Substitutions in a minibinder against N-alpha-acetyltransferase 20

The target was eukaryotic N-alpha-acetyltransferase 20.

Target sequence: MTTYREFSVFDLLKFANVNFDPFTETYSPSYYMQYMTMWPEYMKIAESPVLTVFDSKTASVLGGRIMGYMIAKSEGVGKAWHGHVTALSVAPEYRRMGLASRLMLDFEDTSERKKCVFTDLFVRASNKLGNSVYTKLGYIIYRRVLSYYSGGDDGEDAFDMRKALTADKNRESVIPLTKPVTVDELEFA

Starting binder sequence: DFLDKVADFLKENDDSDDPIILLLKELFEMYEKYDDPDGDGPKLTPRQKRRNEKMIRELFEELQ

Folding the sequences together gives this model.
């Protein structure tokens, strides 16, 4: 049975030098520590149960592996108070188990308890799997952010995807913008 | 005096490639940046500062 728990500082040793996912940015340990200091309630790990596997070729103890994680924060004031996904990653061998959706639901529940008006995230415009996952969770494309991700000479655009929470009774936070924005025009870092 | 002990430990192990020591070094540098009243890091609440110090203590105690 998959366990969902908060980060411990020792979890940073397990993936500080390696990302699971080519679409997830590599961050320094101090960046994760900042989130653990400021928003520990959002920092979640999906962890496998302990397994003992025996076969004629190998004998091993498996379990307690990080299957995926969520890094998020809340920021803004008034109608801009929102939850923001900074990173959501699921290890390749654990994909198609609904882990991403489960981590997102936990993030949204936490954001509701903090009375956030909406939740948002950035995703590469080319990441069709990610776009589909978030659309199925009720996210809409709020705006396009030009050259948000580094890459080659031109970089790659992001979609800023949003979902209104119960505090946004009129759903004002999810009225899409028609004009793309630049990174300099973003309200939050 | 605890943080002075951590600083001394990191000086004595400056060339280590031990993963726990490397993590402690990076986290301690971040802590010093946040504790600097003239620094450009965020200003932590007392609770946040205690969380930061707890993480450093946990790593340091693992090395003892």
């Amino acid at each position: 049975m998959t366990t969902y728990r908060e980060f411990s500082v020792f979890d940073l040793l397990k993936f500080a030098n390696v990302n699971f996912d080519p679409f997830t940015e590599t961050y320094s340990p101090s960046y994760y520590m900042q989130y653990m200091t400021m928003w520990p309630e959002y920092m979640k790990i999906a962890e496998s149960p302990v397994l003992t596997v025996f076969d004629s070729k190998t004998a091993s103890v498996l379990g307690g592996r990080i299957m995926g994680y969520m890094i998020a924060k809340s920021e803004g004031v008034g109608k801009a108070w929102h939850g923001h996904v900074t990173a959501l990653s699921v290890a390749p061998e654990y994909r198609r188990m609904g882990l991403a959706s489960r981590l997102m639901l936990d993030f949204e529940d936490t954001s509701e308890r903090k009375k956030c008006v909406f939740t948002d995230l950035f995703v590469r415009a080319s990441n069709k799997l990610g776009n589909s996952v978030y659309t199925k969770l009720g996210y809409i494309i709020y705006r396009r952010v030009l050259s948000y991700y580094s890459g080659g000479d031109d970089g790659e655009d992001a979609f800023d995807m949003r979902k209104a929470l119960t505090a946004d009774k009129n759903r004002e936070s999810v009225i899409p913008l028609t004009k793309p924005v630049t990174v300099d025009e973003l309200e939050f870092a | 005096d605890f943080l002075d002990k951590v600083a001394d430990f990191l000086k004595e192990n400056d060339d280590s490639d031990d993963p726990i020591i490397l993590l402690l070094k990076e986290l301690f540098e971040m802590y010093e940046k946040y504790d600097d009243p003239d620094g450009d890091g965020p200003k932590l609440t007392p609770r946040q500062k205690r969380r930061n110090e707890k993480m450093i203590r946990e790593l340091f105690e693992e090395l003892q």

All structures and effects on binding described here were predicted computationally, and none was measured in the laboratory.

The first design combined N52F/E58W in helix 3 of the binder, where Asn52 had grazed target Thr37 and Glu58 had rested against target Phe10. The pair was predicted to be tolerated, and the starting sequence remained the baseline. Phe52 contacted target Met33 and Thr37, while Trp58 stayed on Phe10, so the added aromatic surface brought no evident net benefit.

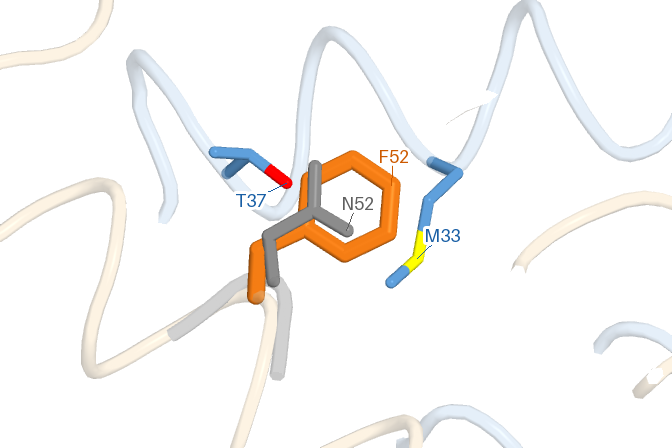
N52F beside target Met33 and Thr37, with the old side chain in gray, the new one in orange and target residues in blue. Dashes in these pictures mark polar contacts in a single prediction; some don't hold up in repeat predictions, and the text doesn't count them.

In Y34W/R51N, the original Tyr34 of helix 2 had only brushed target Gln34, while Arg51 had contacted target Thr37 and Pro40 and hydrogen-bonded to the Thr37 backbone. Predicted affinity increased, and this design became the baseline. Trp34 lay against Gln34 and Thr37, Asn51 kept the backbone bond, and binder Glu26 and Gln48 gained contacts with target Met33 and Met38, respectively. The larger indole may have covered this helix better, although neither substitution was tested alone.

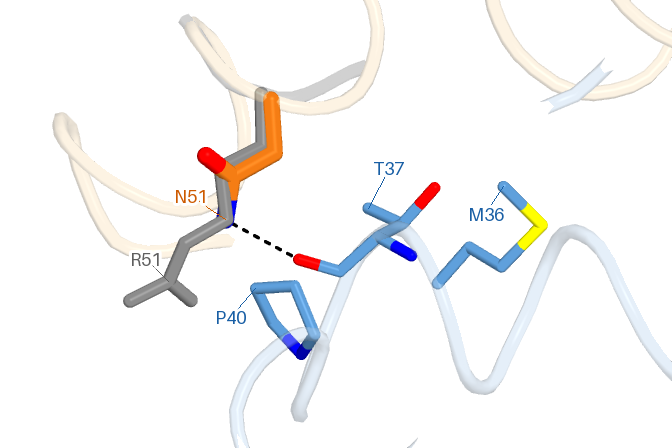
R51N near target Met36, Thr37 and Pro40, with the old binder superimposed on the new pose.

N52M replaced an asparagine that, in this baseline, touched target Thr37 and formed a hydrogen bond with it. The modelled interaction got stronger, and the substitution was carried forward. Met52 still contacted Thr37, without the bond, while binder Leu44 left Thr37 and binder Gln48 lost its bond to the target Met38 backbone. A flexible nonpolar chain may suit the threonine methyl group and cost less to bury than an amide.

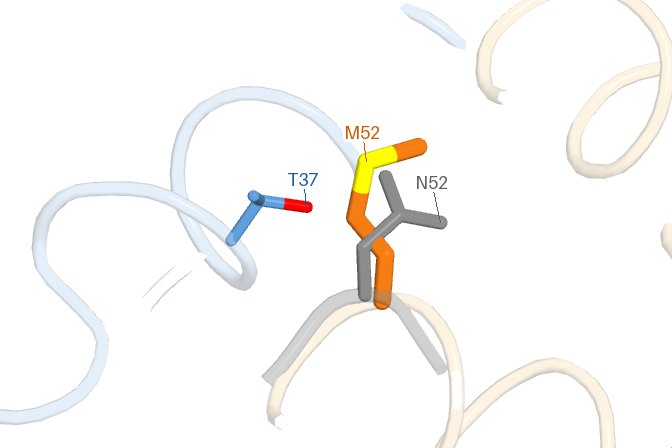
N52M beside target Thr37.

P19S/M55F altered a proline at the fringe of target Leu13 and a methionine nestled among target Val9, Met36 and Thr37. Computed binding went down, and the pair was discarded. Ser19 remained peripheral, and Phe55 kept Val9 and Met36 but lost Thr37. A rigid ring may have fitted less well than methionine, though removing the proline could also have affected helix 2.

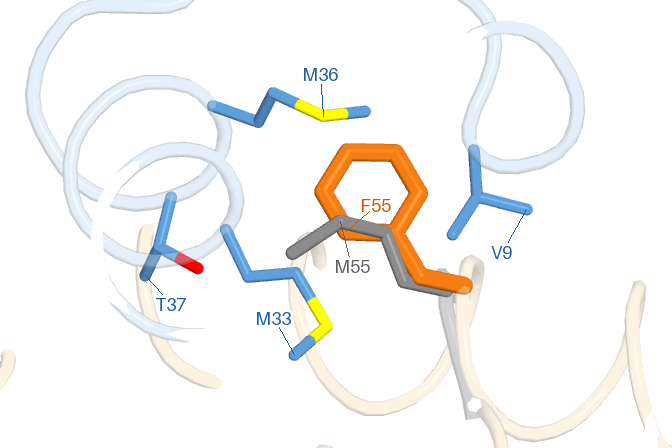
M55F among target Val9, Met33, Met36 and Thr37.

N51Y exchanged the asparagine that lay against target Thr37 and bonded to its backbone. The substitution was predicted to be damaging, so Asn51 stayed. Tyr51 contacted target Met36 instead, and both the backbone bond and a salt bridge between binder Arg47 and target Glu41 disappeared. Arginine and asparagine had each supplied that bond, suggesting that this position needs a suitably placed polar group.

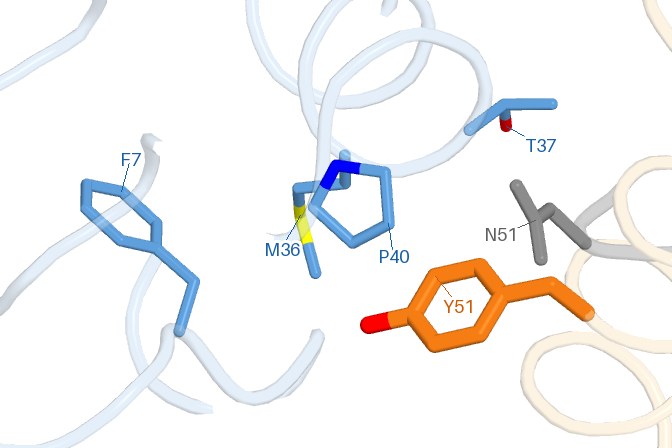
N51Y with target Phe7, Met36, Thr37 and Pro40.

L23F/L59M changed two binder leucines, Leu23 against target Leu12, Leu13 and Pro29, and Leu59 against target Val9 and Phe10. Predicted affinity decreased, and both leucines were retained. The replacements kept these partners and Phe23 added target Met33, but binder Glu26 lost Met33 and binder Glu58 lost Phe10. The new shapes may have disturbed their neighbors, with either substitution potentially responsible.

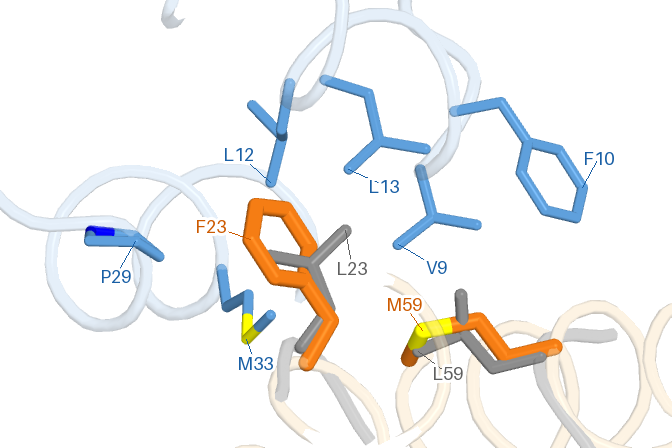
L23F/L59M with target Val9, Phe10, Leu12, Leu13, Pro29 and Met33.

P42I replaced a binder loop proline that had only marginal contact with target Met38. Computed binding was essentially unchanged, and the baseline stood. Ile42 settled against Met38, but binder Trp34 and Met55 lost contact with target Thr37, perhaps cancelling the gain.

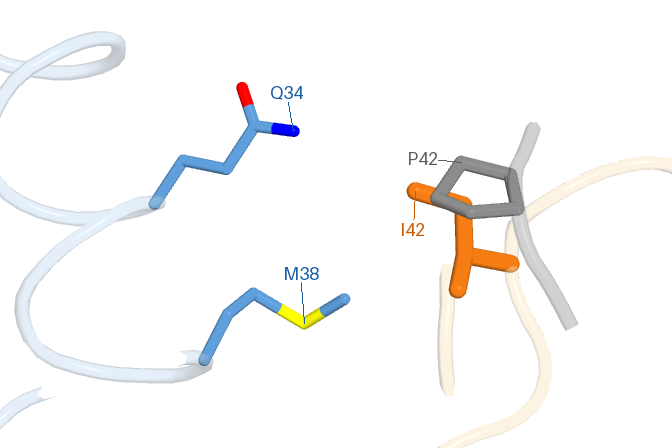
P42I near target Gln34 and Met38.

E26D/E62N involved Glu26, which contacted target Pro29, Ser30 and Met33 and hydrogen-bonded to both the backbone and side chain of Ser30, and Glu62, which lay on target Phe10. The pair was predicted to be tolerated but was not adopted. Asn62 kept Phe10, whereas the shorter Asp26 lost the bonds and only skimmed Pro29 and Met33. Those bonds may have contributed little, as often happens where water competes for the same groups.

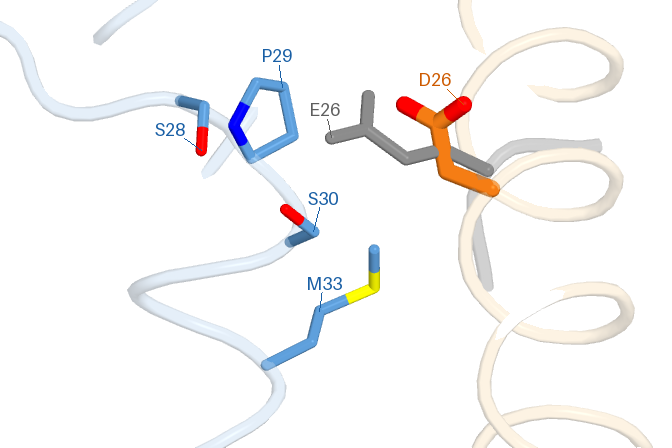
E26D beside target Ser28, Pro29, Ser30 and Met33.

With E58Y/L59M, the residues replaced were Glu58, next to target Phe10, and Leu59, next to target Val9 and Phe10. The modelled interaction got weaker, leaving the baseline in place. Both new side chains touched Val9 and Phe10, and binder Ile20 also reached Phe10, so the contacts did not explain the decline. L59M had now appeared in two weaker designs, which cast suspicion on it without isolating its effect.

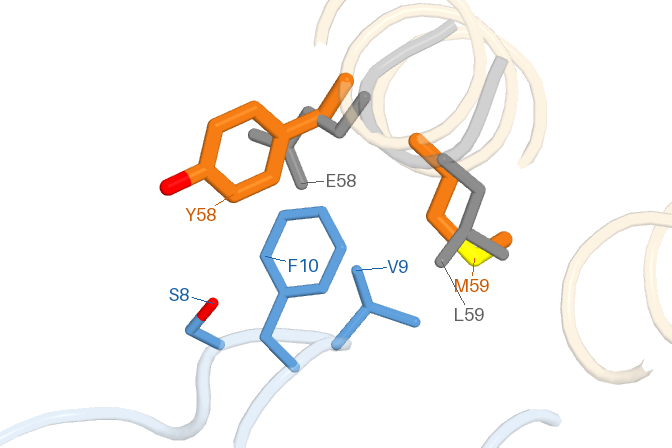
E58Y/L59M near target Ser8, Val9 and Phe10.

L23A/M52Y changed the leucine seated on target Leu12, Leu13 and Pro29 and the methionine on target Thr37. Predicted affinity decreased sharply, and neither substitution was kept. Tyr52 still met Thr37, but Ala23 scarcely reached target Leu13 and Met33, and binder Arg47 lost its salt bridge to target Glu41. Uncovering the hydrophobic patch was a likely cause, although the bulky tyrosine may have contributed.

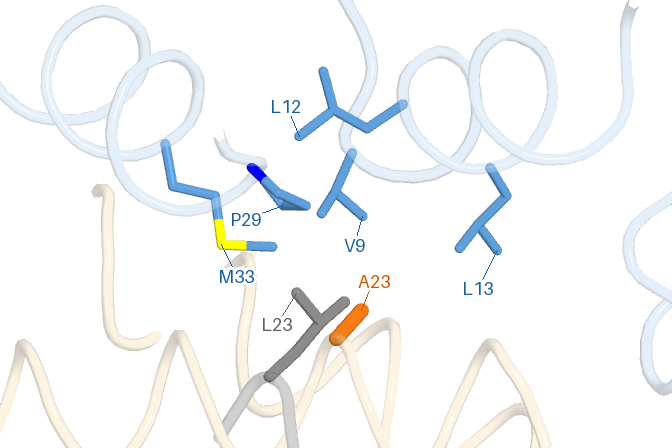
L23A with target Val9, Leu12, Leu13, Pro29 and Met33.

In Q48M/E62A, the outgoing Gln48 had contacted target Thr37 and Met38, and Glu62 had contacted target Phe10. Computed binding went up, making this design the baseline. Met48 kept Thr37, Ala62 kept Phe10, and binder Trp34 extended to Met38, while binder Met30 and Met55 lost target Ser30 and Thr37, respectively. Removing polar groups from beside nonpolar target surfaces may have helped, but the two effects could not be separated.

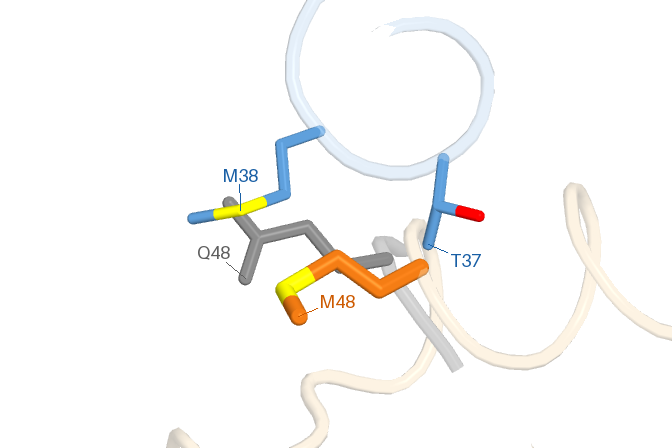
Q48M beside target Thr37 and Met38.

L23G, made alone, removed the side chain that contacted target Leu12, Leu13 and Pro29. It was predicted to be damaging and was not carried forward. Gly23 made only glancing contact with target Leu13 and Met33, and binder Glu26 and Glu58 lost target Met33 and Phe10, respectively. This supported a role for Leu23 as a hydrophobic anchor, though glycine could also have destabilized the helix.

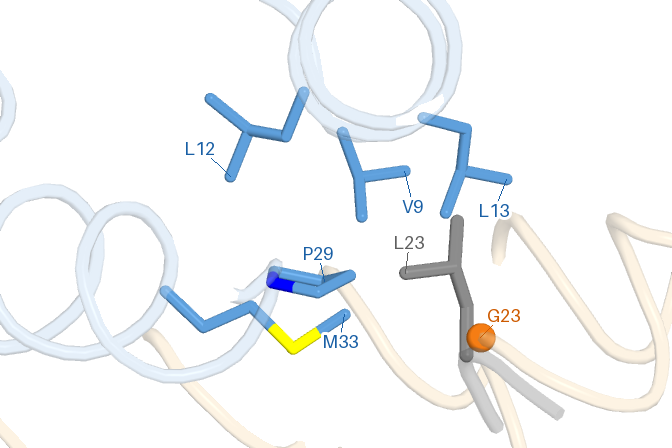
L23G with target Val9, Leu12, Leu13, Pro29 and Met33.

D8K/I21T altered Asp8 in binder helix 1 and Ile21 in helix 2, neither of which consistently touched the target. Predicted affinity held steady, and the baseline was retained. Lys8 and Thr21 also stayed off the interface, which probably explained why even a charge reversal mattered little.

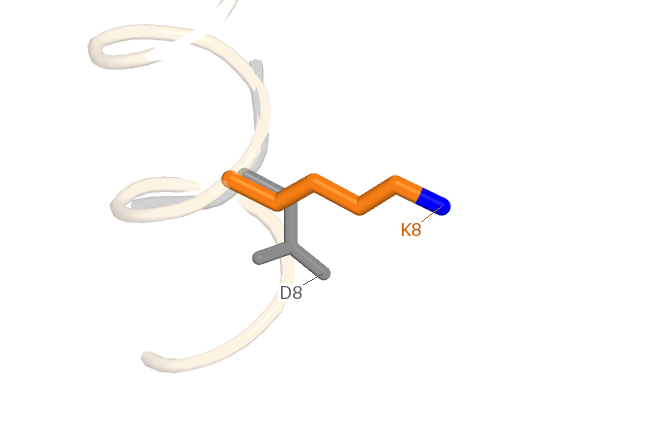
D8K, with no target residue near enough to be shown.

E26F/E58L replaced the glutamate that bonded to target Ser30 and touched Pro29 and Met33, together with the one beside target Phe10. The modelled interaction got weaker, so both glutamates stayed. Phe26 retained Pro29 and Met33 but lost Ser30, and Leu58 remained on Phe10. Because aspartate had shed the same bonds without evident cost, ring bulk, the loss of negative charge or Leu58 seemed likelier causes than the missing bonds alone.

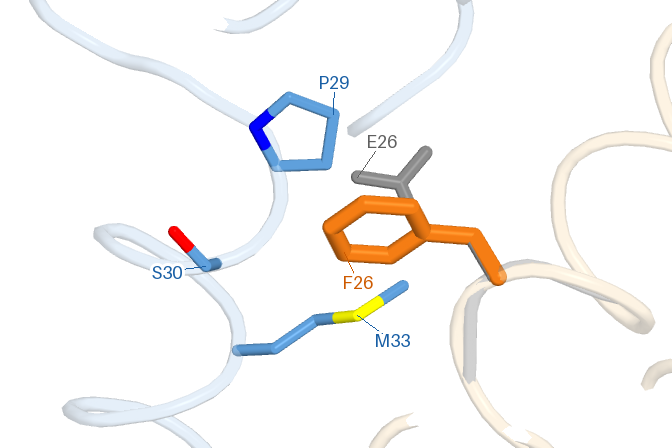
E26F near target Pro29, Ser30 and Met33, with the old binder superimposed on the new pose.

I21T/D35N changed two residues of binder helix 2 that lacked lasting target contacts. The pair was predicted to be tolerated, and the baseline did not change. Neither Thr21 nor Asn35 engaged the target, consistent with positions outside the binding surface.

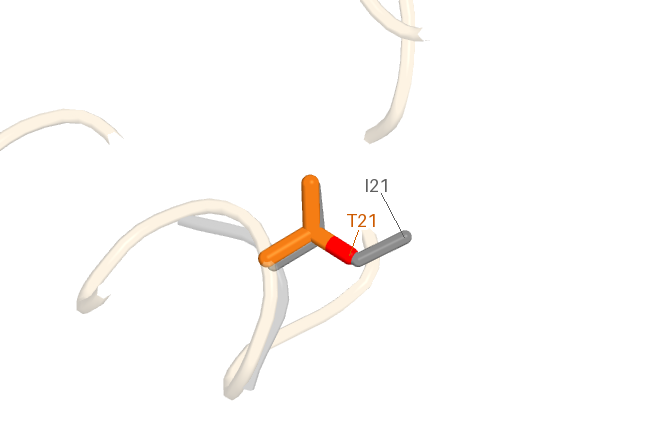
I21T, with no target residue within drawing distance.

E26D was then made alone, shortening the side chain that bonded to target Ser30 and lay against Pro29 and Met33. Computed binding stayed about level, and Glu26 was kept. Asp26 again lost the bonds and only grazed Pro29 and Met33, strengthening the inference that these contacts were dispensable, at least while the residue remained acidic.

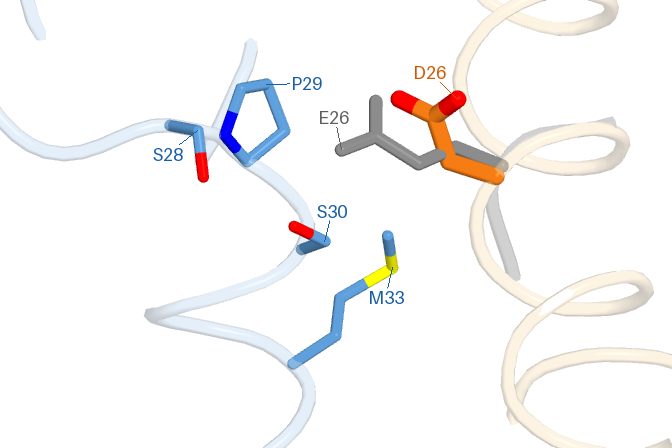
E26D alone, beside target Ser28, Pro29, Ser30 and Met33.

F28Y added a hydroxyl group to a helix 2 phenylalanine with no regular target partner. The modelled interaction was about as strong as before, and the substitution was not adopted. Tyr28 likewise found no partner, and the binder apparently accommodated the extra polar group.

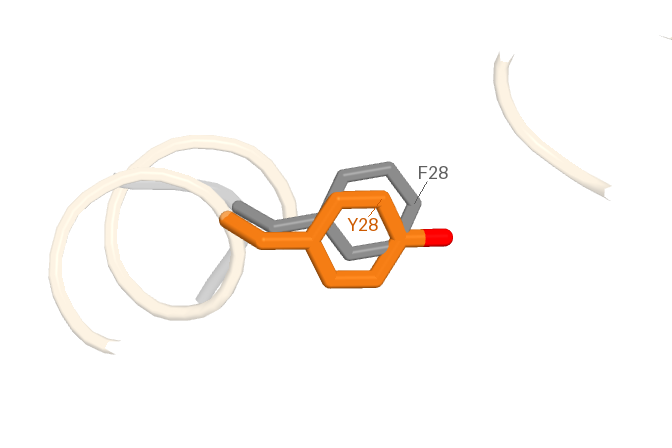
F28Y, with no target residue close enough to appear.

F2L replaced a helix 1 phenylalanine that made no persistent contact with the target. Predicted affinity was little changed, and the baseline stood. Leu2 also stayed clear of the interface and may have preserved any hydrophobic role within the binder.

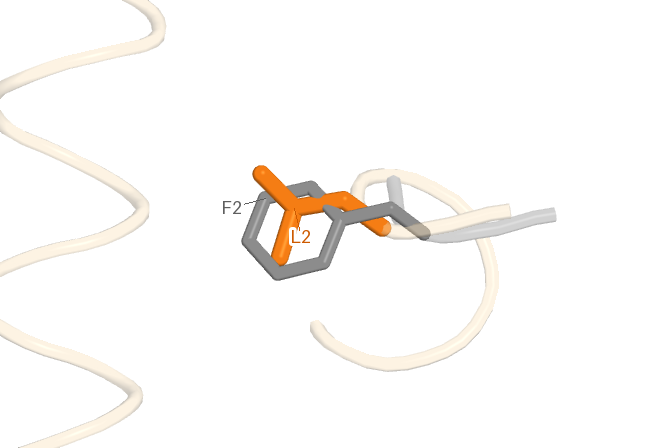
F2L, with no target residue near enough to be drawn.

The best design overall carried Y34W/Q48M/R51N/N52M/E62A. Its predicted binding was far stronger than that of the starting sequence, and its interface was modelled with confidence.

Final binder sequence: DFLDKVADFLKENDDSDDPIILLLKELFEMYEKWDDPDGDGPKLTPRMKRNMEKMIRELFEALQ

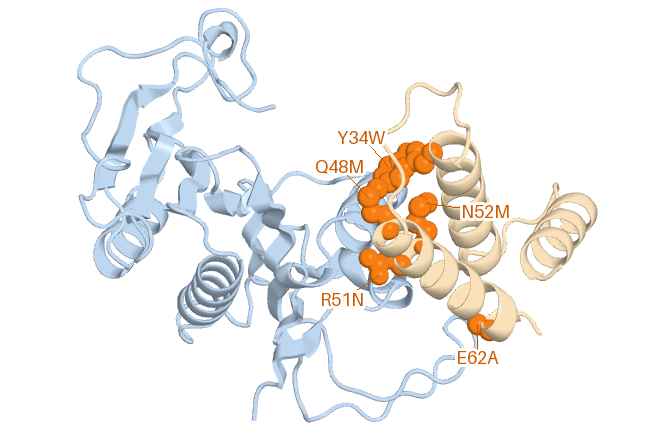
The final complex, with the target in pale blue, the binder in pale orange and side chains that differ from the start as orange spheres.

Taken together, the predictions favored a largely nonpolar face on binder helices 2 and 3. Leucine suited position 23, against target Leu12, Leu13 and Pro29, while Met55 and Leu59 covered target Val9, Phe10 and Met36, and alanine sufficed at 62. Binder Leu27 and Met30 lay on target Met33 but were never varied. Every improved design included a substitution near target Thr37, where the favored arrangement was tryptophan at 34, methionines at 48 and 52, and a backbone-bonding asparagine at 51, with binder Arg47 paired to target Glu41 nearby. Of these gains, only that from Met52 was isolated.

The predictions disfavored removing the side chain at 23 or placing tyrosine at 51. Less certainly, because the evidence came from paired substitutions, they argued against phenylalanine at 23, 26 or 55 and methionine at 59. Either acidic residue served at 26, and the substitutions outside the interface offered no predicted benefit.